The starting design was a helical minibinder of 86 residues, directed at a DUF1652 domain-containing protein from Pseudomonas. Nobody made or assayed any of these binders, and the structures and outcomes alike were computed.

Target sequence: MFLSALELRNIIEHSFLPKRCQCTLSPDLSMTVKVYDNHQTDQLDLVVTGIDATALNGCREINDLIAELRHDLEDHTPGSHVLASKVRAH

Starting binder sequence: SEEEVRKAFVKFFVEFVDITTRIRRIAPGLSQDEAIRVAFAKSPELYRRFLRLLSEVEELHRKNPGDKSIKSLLDLLQEIDRAANQ

Backbone model:
């Protein structure tokens, strides 16, 4: 993986501003992305777990992940499901 | 320095991804390469920052040809450069 964990997290977290985003990376390189609501700051608008960070090794893979997360965020309404607890970049 | 170049890369890449993903959302028929060309056309400043980064990483690679970390960064920037010049 050519990016450090800090660099990858910075890229992902800044991609959802102004919404607060928390990106955590476990030792097994499984990544979790949480995006919070702007108005109800403790309310999660999106949670995706099980992202394989080792697959994020290029421009296309990172771009596709962020696009998918943004799509999921916009499709998410109270009561709608988030399809995958594990998402690998397409 | 390498550290400064990598920090500049992160700042560039965040903005680059933000712009290209928004373009592909508005125009979902565009390929990623097409979205890159549109992004640089809409933001000549982003393109100038990209060209500076590419030049700096090329110089780092020339001075450190065995450093795999620098080579990987160069390869990524060269992919973007190829897409921009299609």
């Amino acid at each position: 993986m050519f990016l450090s964990a800090l660099e990858l997290r910075n890229i992902i977290e800044h991609s959802f501003l102004p919404k607060r985003c928390q990106c955590t990376l476990s030792p097994d390189l499984s990544m979790t992305v949480k995006v919070y609501d702007n108005h109800q700051t403790d309310q999660l608008d999106l949670v995706v777990t099980g992202i394989d960070a080792t697959a994020l090794n290029g421009c296309r893979e990172i771009n596709d992940l962020i696009a998918e997360l943004r799509h999921d965020l916009e499709d998410h309404t109270p009561g709608s499901h988030v399809l995958a607890s594990k998402v690998r970049a397409h | 320095s390498e550290e400064e170049v990598r920090k500049a890369f992160v700042k560039f890449f965040v903005e680059f991804v933000d712009i290209t993903t928004r373009i592909r959302r508005i125009a979902p028929g565009l390929s990623q390469d097409e979205a890159i060309r549109v992004a640089f056309a809409k933001s000549p400043e982003l393109y100038r920052r990209f060209l500076r980064l590419l030049s700096e990483v090329e110089e780092l690679h020339r001075k450190n040809p065995g450093d795999k970390s620098i080579k990987s960064l160069l390869d990524l920037l060269q992919e973007i450069d190829r897409a921009a010049n299609q």

The binder's first helix lay along a mostly helical face of the target. Its Phe9, Phe13, Val14, Phe16 and Val17 covered a largely hydrophobic patch formed by the target's Leu3, Ile11, His14, Cys59, Ile62 and Ile66. On the same helix, Arg6, Asp18, Arg24 and Arg25 formed salt bridges with the target's Glu7, Arg70, Asp64 and Glu74, respectively. Gln32 on helix 2 rested against the target's Arg60 and Asn63, while helix 4 met its Phe2, Gly58 and Cys59. Each round made substitutions in the binder and was compared with the template, meaning the best design up to that point.

Round 1 put lysine in place of Arg22, a helix 1 residue close to the like charge of the target's Arg70. Predicted affinity was essentially unchanged, and the substitution was not kept. Lys22 had no lasting contact with the target, so moving that charge away from Arg70 seemed to matter little.

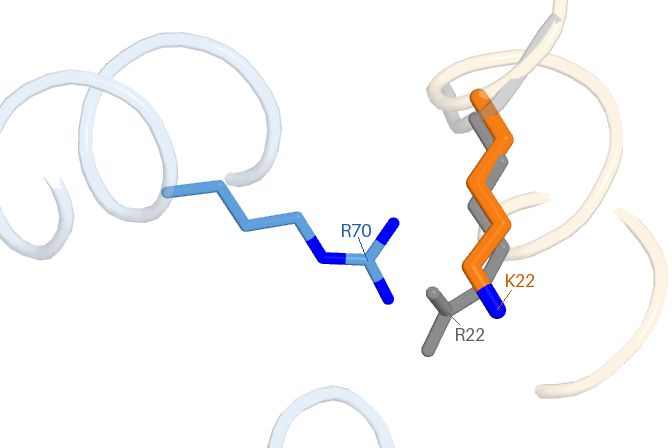
Lysine in place of Arg22 near the target's Arg70, with the old side chain in gray, the new one in orange and target residues in blue. The close-ups each come from a single predicted structure, whose polar contacts are dashed; the discussion ignores those that don't recur across predictions.

Round 2 tried asparagine in place of Phe13, whose ring sat against the target's Ile11, Cys59 and Ile62. The variant was expected to be a far weaker binder and could not be placed reliably on the target. A small polar amide probably could neither fill this hydrophobic site nor find hydrogen bonds to repay the loss of its water.

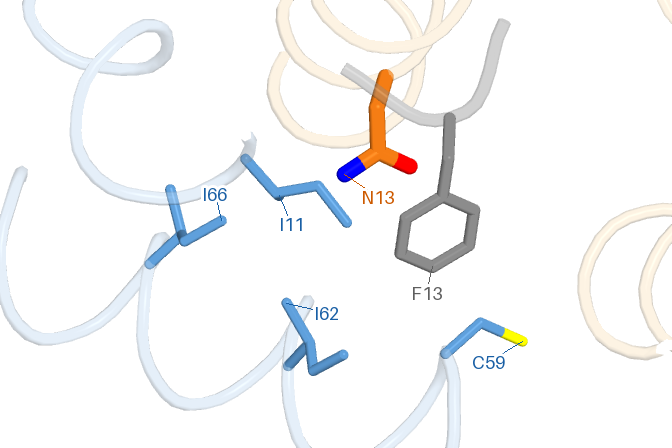
Asparagine in place of Phe13, with the target's Ile11, Cys59, Ile62 and Ile66.

Round 3 had glutamine in place of Val17, which touched the target's Ile66 from the middle of helix 1. This was predicted to destabilize the complex, and no dependable binding position emerged. The likely cost was again a polar group pressed against a nonpolar surface.

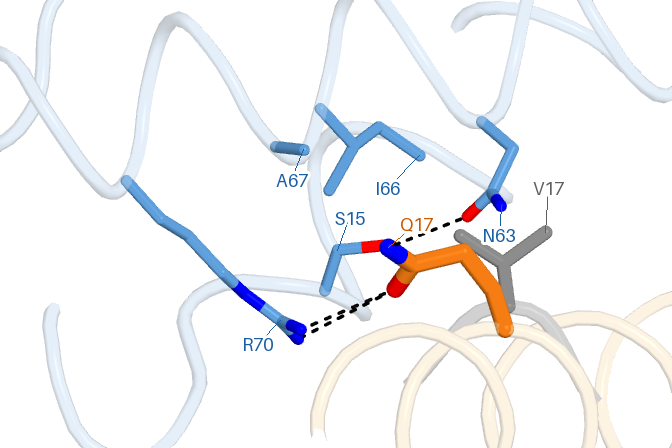
Glutamine in place of Val17, with the target's Ser15, Asn63, Ile66, Ala67 and Arg70.

Round 4 put methionine in place of Phe13, the residue facing the target's Ile11, Cys59 and Ile62. Predicted affinity increased, and the variant became the template. Met13 touched only Ile11, and the binder's Phe16 left Cys59, but its Arg24 gained a hydrogen bond to the target's Asn63, and Gln32 bonded to Asp64 and the backbone of Arg60. A flexible hydrophobic side chain may have let these polar groups settle closer while keeping the site nonpolar.

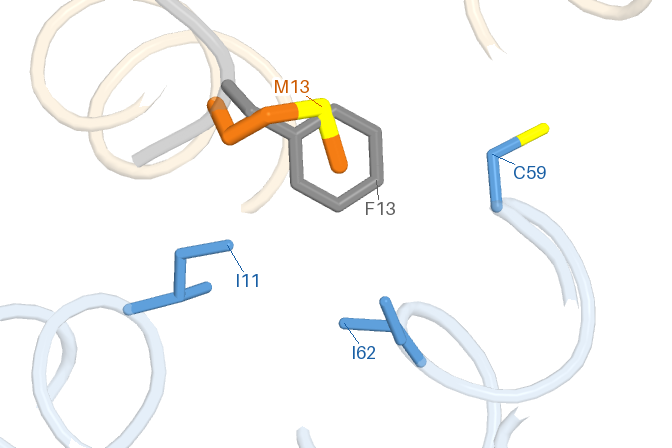
Methionine in place of Phe13, with the target's Ile11, Cys59 and Ile62.

Round 5 combined asparagine in place of Asp18, glutamate in place of Gln32 and methionine in place of Ile80. Asp18 had paired with the target's Arg70, Gln32 had hydrogen-bonded to Asp64 and the Arg60 backbone, and Ile80 had touched Cys59. Predicted affinity was much lower. Asn18 reduced the salt bridge to a hydrogen bond, and Glu32 paired with Arg60 but brought a negative charge close to Asp64. Met80 still reached Cys59. The charge changes were plausible causes, though neither was isolated.

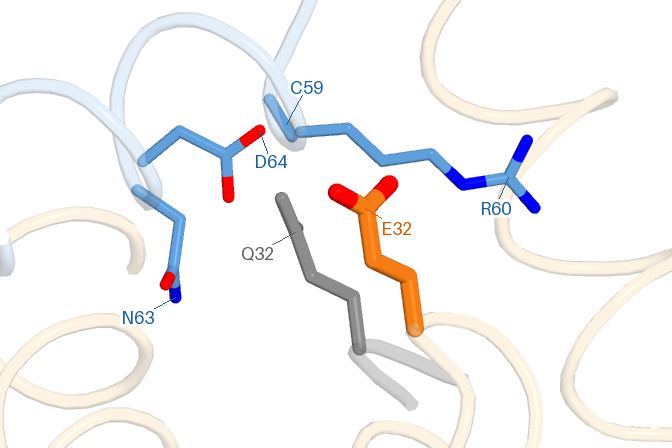
Glutamate in place of Gln32, with the target's Cys59, Arg60, Asn63 and Asp64.

Round 6 introduced isoleucine in place of Val14, tyrosine in place of Arg25, histidine in place of Gln32 and leucine in place of Ile80. The old residues had met the target's Ile11 and His14, its Glu74, its Arg60, Asn63 and Asp64, and its Cys59, respectively. The variant was a comparable predicted binder, and the template stayed. Ile14 and Leu80 kept the same partners, Tyr25 leaned on Glu74 without a salt bridge, and His32 still hydrogen-bonded to Asp64. Preserving most contacts probably explained the tolerance, although gains and losses could have cancelled.

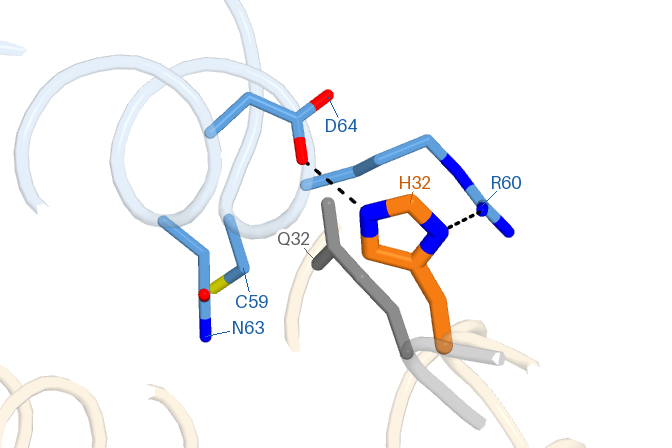
Histidine in place of Gln32, with the target's Cys59, Arg60, Asn63 and Asp64.

Round 7 tried alanine in place of Val14, which lay against the target's Ile11 and His14. This was predicted to destabilize the complex severely. Ala14 kept His14 but no longer reached Ile11, and helix 4 lost contacts with the target's Phe2, Cys59 and Arg60. A lone methyl group apparently left a gap that a branched side chain had filled.

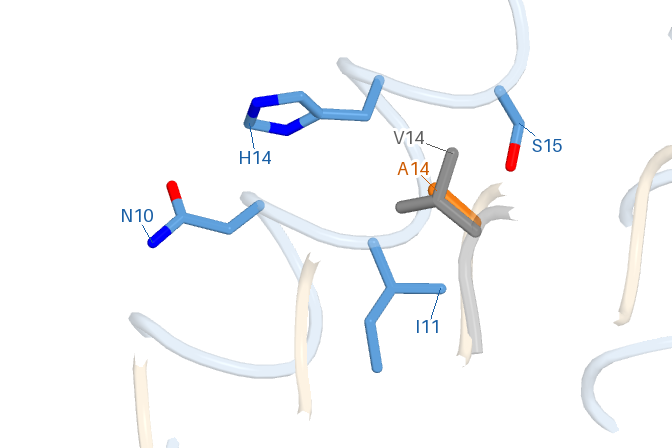
Alanine in place of Val14, with the target's Asn10, Ile11, His14 and Ser15.

Round 8 used phenylalanine in place of Met13, asparagine in place of Asp18 and glutamate in place of Gln32. Met13 had touched the target's Ile11, Asp18 had paired with Arg70, and Gln32 had bonded to Arg60 and Asp64. The variant was a poorer predicted binder. Phe13 regained Cys59 and Ile62, but Asn18 again lacked the salt bridge and Glu32 again sat near Asp64. The echo of round 5 cast suspicion on that pair, although undoing round 4 could also have contributed.

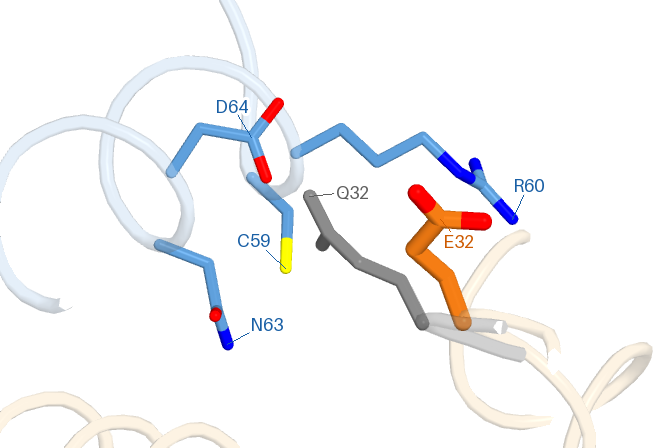
Glutamate in place of Gln32, beside the target's Cys59, Arg60, Asn63 and Asp64.

Round 9 brought isoleucine in place of Met13, leucine in place of Val14, isoleucine in place of Thr21 and valine in place of Leu73. Met13 and Val14 had shared the target's Ile11, Thr21 had touched Asn63, Ile66 and Ala67 and hydrogen-bonded to Arg70, and Leu73 had grazed Leu3. Predicted affinity decreased sharply, and the binder's placement became uncertain. Losing the threonine hydroxyl or reshaping the hydrophobic face might have been responsible, but the effects could not be separated.

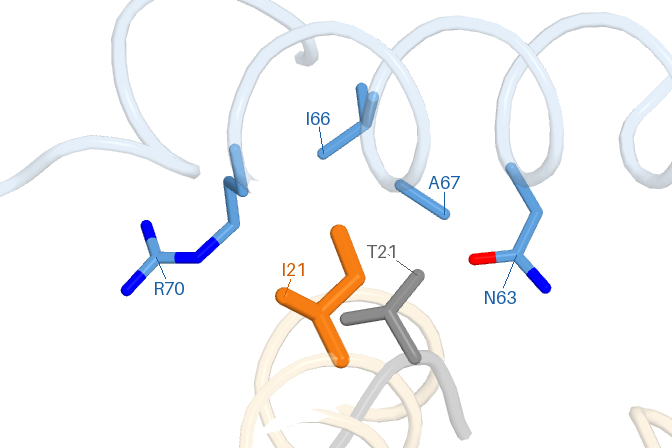
Isoleucine in place of Thr21, with the target's Asn63, Ile66, Ala67 and Arg70.

Round 10 put alanine in place of the binder's Lys11, a helix 1 residue with no persistent target contact. Predicted affinity hardly moved, and the template was retained. The alanine made no contact either, as suited a position outside the interface.

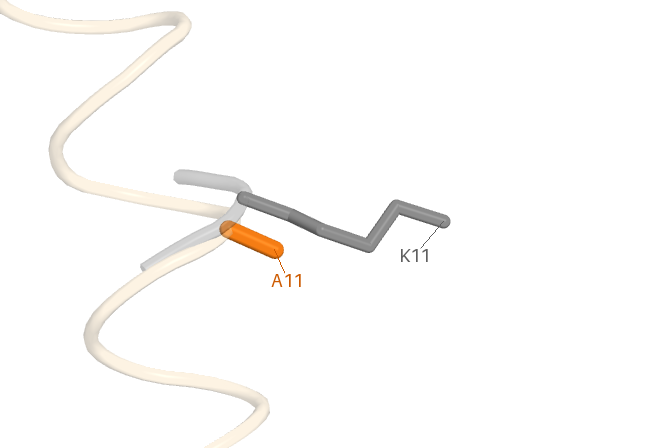
Alanine in place of the binder's Lys11, with no target residue near enough to be drawn.

Round 11 combined asparagine in place of Glu2, leucine in place of Met13, lysine in place of Arg22 and glutamate in place of Ser72. Glu2 had been clear of the target, Met13 and Ser72 had touched its Ile11 and Phe2, respectively, and Arg22 had been near its Arg70. The variant was expected to be a weaker binder. Asn2 made no contact, Leu13 kept Ile11, Lys22 skimmed Arg70, and Glu72 only brushed Phe2. These small differences offered no clear explanation.

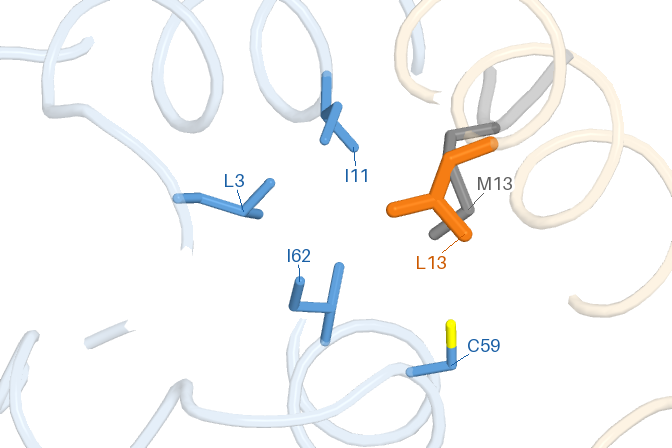
Leucine in place of Met13, with the target's Leu3, Ile11, Cys59 and Ile62.

Round 12 tried glutamate in place of Leu76, which rested on the target's Phe2 and Cys59 from helix 4. The substitution was predicted to stabilize the complex and entered the template. Glu76 itself had no stable contact, but the binder shifted. Its Phe9 gained the target's Phe2 and Glu7, while its Arg6 lost the salt bridge to Glu7. In this arrangement helix 3 lay against the target. The benefit presumably came from the repositioning, since no bond made by the glutamate accounted for it.

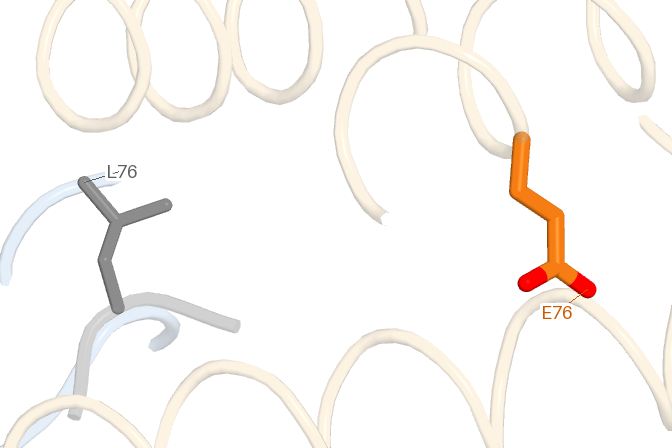
Glutamate in place of Leu76, with the old binder laid onto the new pose and no target residue near enough to be drawn.

Round 13 had arginine in place of Phe9, which now touched the target's Phe2, Leu3 and Glu7. Predicted affinity was far lower. Arg9 formed a salt bridge with Glu7 but gave up the hydrophobic contacts, and the binder's His61 and Arg62 lost their holds on Glu7 and Phe2, respectively. An ion pair seemed a poor exchange for a ring covering nonpolar side chains.

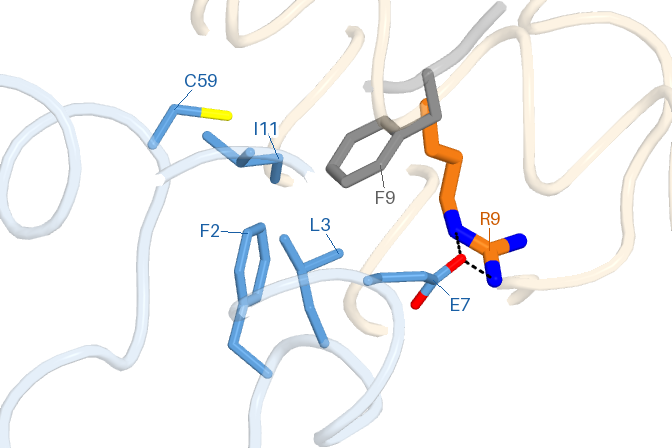
Arginine in place of Phe9, with the target's Phe2, Leu3, Glu7, Ile11 and Cys59.

Round 14 introduced lysine in place of Phe16 and, on helix 3, methionine in place of Glu58 and asparagine in place of His61. Phe16 had touched the target's Cys59 and Asn63, Glu58 had hydrogen-bonded to the Cys59 backbone, and His61 had bonded to Glu7 and the Phe2 backbone. The variant was a much poorer predicted binder, with no trustworthy position on the target. Burying a lysine or disturbing those hydrogen bonds could each have been costly.

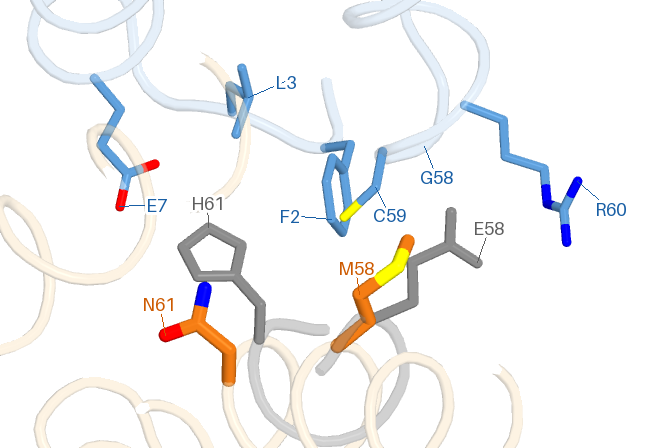
Methionine in place of Glu58 and asparagine in place of His61, laid onto the template's pose, with the target's Phe2, Leu3, Glu7, Gly58, Cys59 and Arg60.

Round 15 put alanine alone in place of Glu58, which lay against the target's Gly58 and Cys59 and near the like charge of its Glu61. Predicted affinity decreased. Ala58 touched the target's Phe2 but could not hydrogen-bond to the Cys59 backbone, a bond that apparently outweighed any repulsion from Glu61.

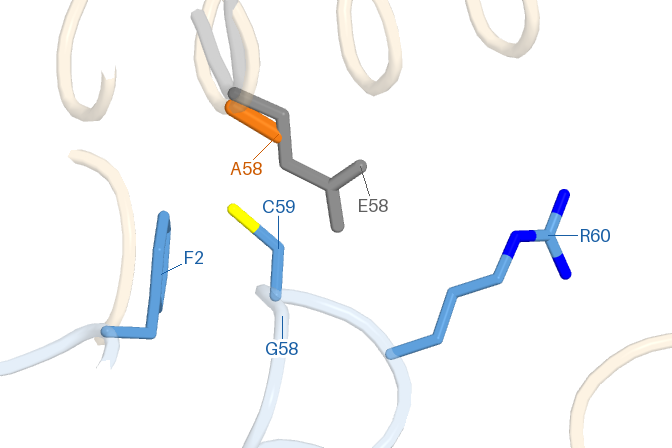
Alanine in place of Glu58, with the target's Phe2, Gly58, Cys59 and Arg60.

Round 16 used leucine in place of Lys7, isoleucine in place of Val17 and threonine in place of Ser69. Only Val17 had been in regular contact, with the target's Asn63 and Ile66. The variant was expected to be a stronger binder and became the template. Ile17 kept both partners, Leu7 grazed the target's Asn10, and Thr69 stayed clear. The binder's Arg6 recovered its salt bridge with Glu7, although Asp18 lost its own with Arg70. A larger hydrophobic residue at position 17 may have fitted more snugly, but it was not tried alone.

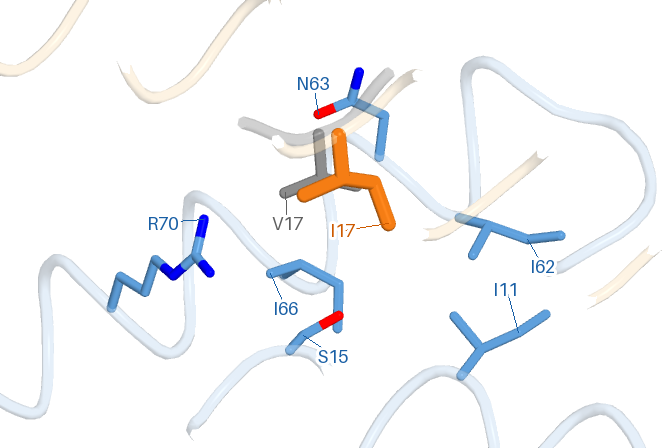
Isoleucine in place of Val17, with the target's Ile11, Ser15, Ile62, Asn63, Ile66 and Arg70.

Round 17 combined phenylalanine in place of Met13, lysine in place of Arg22, lysine in place of Glu56 and aspartate in place of Ser72. Met13 by now reached the target's Ile11, Cys59 and Ile62, and the others had no lasting contacts. Predicted affinity was higher, so the set was carried forward. The binder shifted again. Phe13 kept the methionine's partners, Asp72 met the target's Phe2, Lys22 skimmed Arg70, and Lys56 made no contact. The binder's Val14 regained Ile11, Asp18 recovered its salt bridge, and Arg6 bonded to the Phe2 backbone. No single substitution could be credited, but comparison with round 4 suggested that the best residue at position 13 depended on its surroundings.

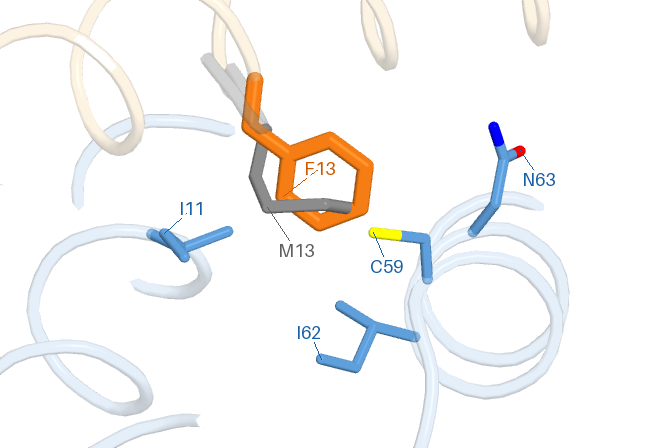
Phenylalanine in place of Met13, with the target's Ile11, Cys59, Ile62 and Asn63.

Round 18 brought valine in place of Arg6, valine in place of Phe9 and glutamine in place of Lys22. Arg6 had held the target's Glu7 and Phe2 backbone, Phe9 had covered Phe2, Leu3 and Cys59, and Lys22 had skimmed Arg70. The set was predicted to destabilize the complex greatly. Gln22 stayed marginal and neither valine engaged the target. The binder moved, with its Val10 and Phe13 leaving the target's Ile11. Short side chains probably could not anchor this end of helix 1.

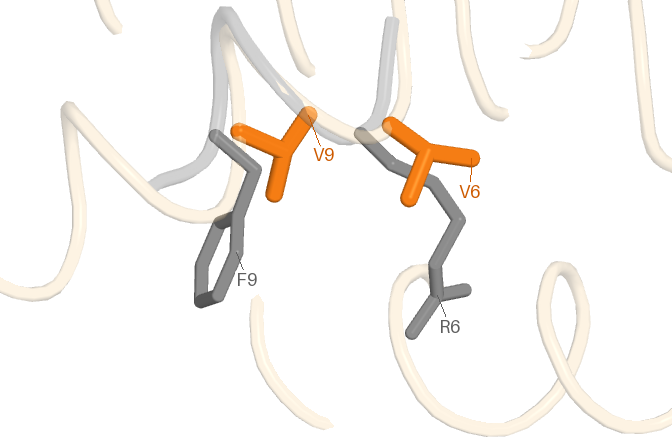
Valine in place of both Arg6 and Phe9, with the old binder laid onto the new pose and no target residue near enough to be drawn.

Round 19 tried aspartate in place of Phe9, the ring against the target's Phe2, Leu3 and Cys59. Predicted affinity decreased steeply. Asp9 found no partner, the binder shifted, and its Arg6 and Asp18 lost their bonds to the Phe2 backbone and Arg70, respectively. With charges of both signs faring badly here, the position appeared to need hydrophobic bulk.

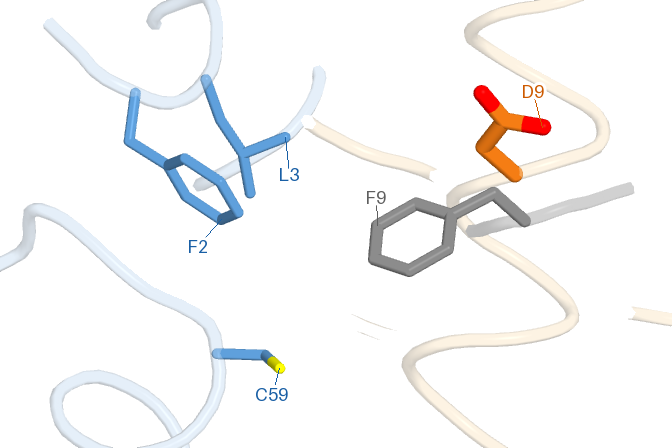
Aspartate in place of Phe9, with the target's Phe2, Leu3 and Cys59.

The best design overall came from round 17 and was a far better predicted binder than the start, with a confidently modelled interface. It carried Leu7, Ile17, Lys22, Lys56, Thr69, Asp72 and Glu76, and position 13 had returned to phenylalanine. Helix 3 was no longer among its contacts. Glu76 now lay against the target's Phe2, Gly58 and Cys59 and hydrogen-bonded to the Cys59 backbone, much as the binder's Glu58 had earlier.

Final binder sequence: SEEEVRLAFVKFFVEFIDITTKIRRIAPGLSQDEAIRVAFAKSPELYRRFLRLLSKVEELHRKNPGDKTIKDLLDELQEIDRAANQ

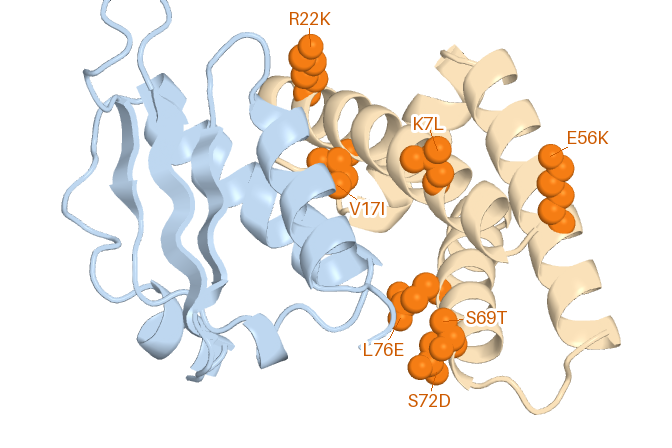
The whole final complex, with the target in pale blue, the binder in pale orange and the side chains that differ from the start as orange spheres.

Against this target, the predictions favored a continuous hydrophobic stripe on the binder's first helix. That meant phenylalanine at position 9 over the target's Phe2, Leu3 and Cys59, and phenylalanine or methionine at 13 facing Ile11, Cys59 and Ile62. It also meant valine or perhaps isoleucine at 14, large enough to reach Ile11, and isoleucine or valine at 17 against Ile66. Charged, polar or undersized replacements along this stripe lowered predicted affinity.

Around the stripe, the predictions favored complementary polar groups, though the evidence came mostly from combined substitutions. These were the binder's Arg6 for the target's Glu7, Asp18 and Thr21 for Arg70, and a neutral hydrogen-bonding residue at 32 for Asp64. The final model also paired the binder's Arg24 with Asp64, Arg25 with Glu74 and Asp75, and Asp33 with Arg60. A glutamate able to accept a hydrogen bond from the target's Cys59 backbone was a recurring feature, while binder positions 11 and 22 tolerated the single substitutions tried. The predictions argued against giving up hydrophobic cover to gain a salt bridge, and more tentatively against neutralizing Asp18 while placing an acid beside the target's Asp64.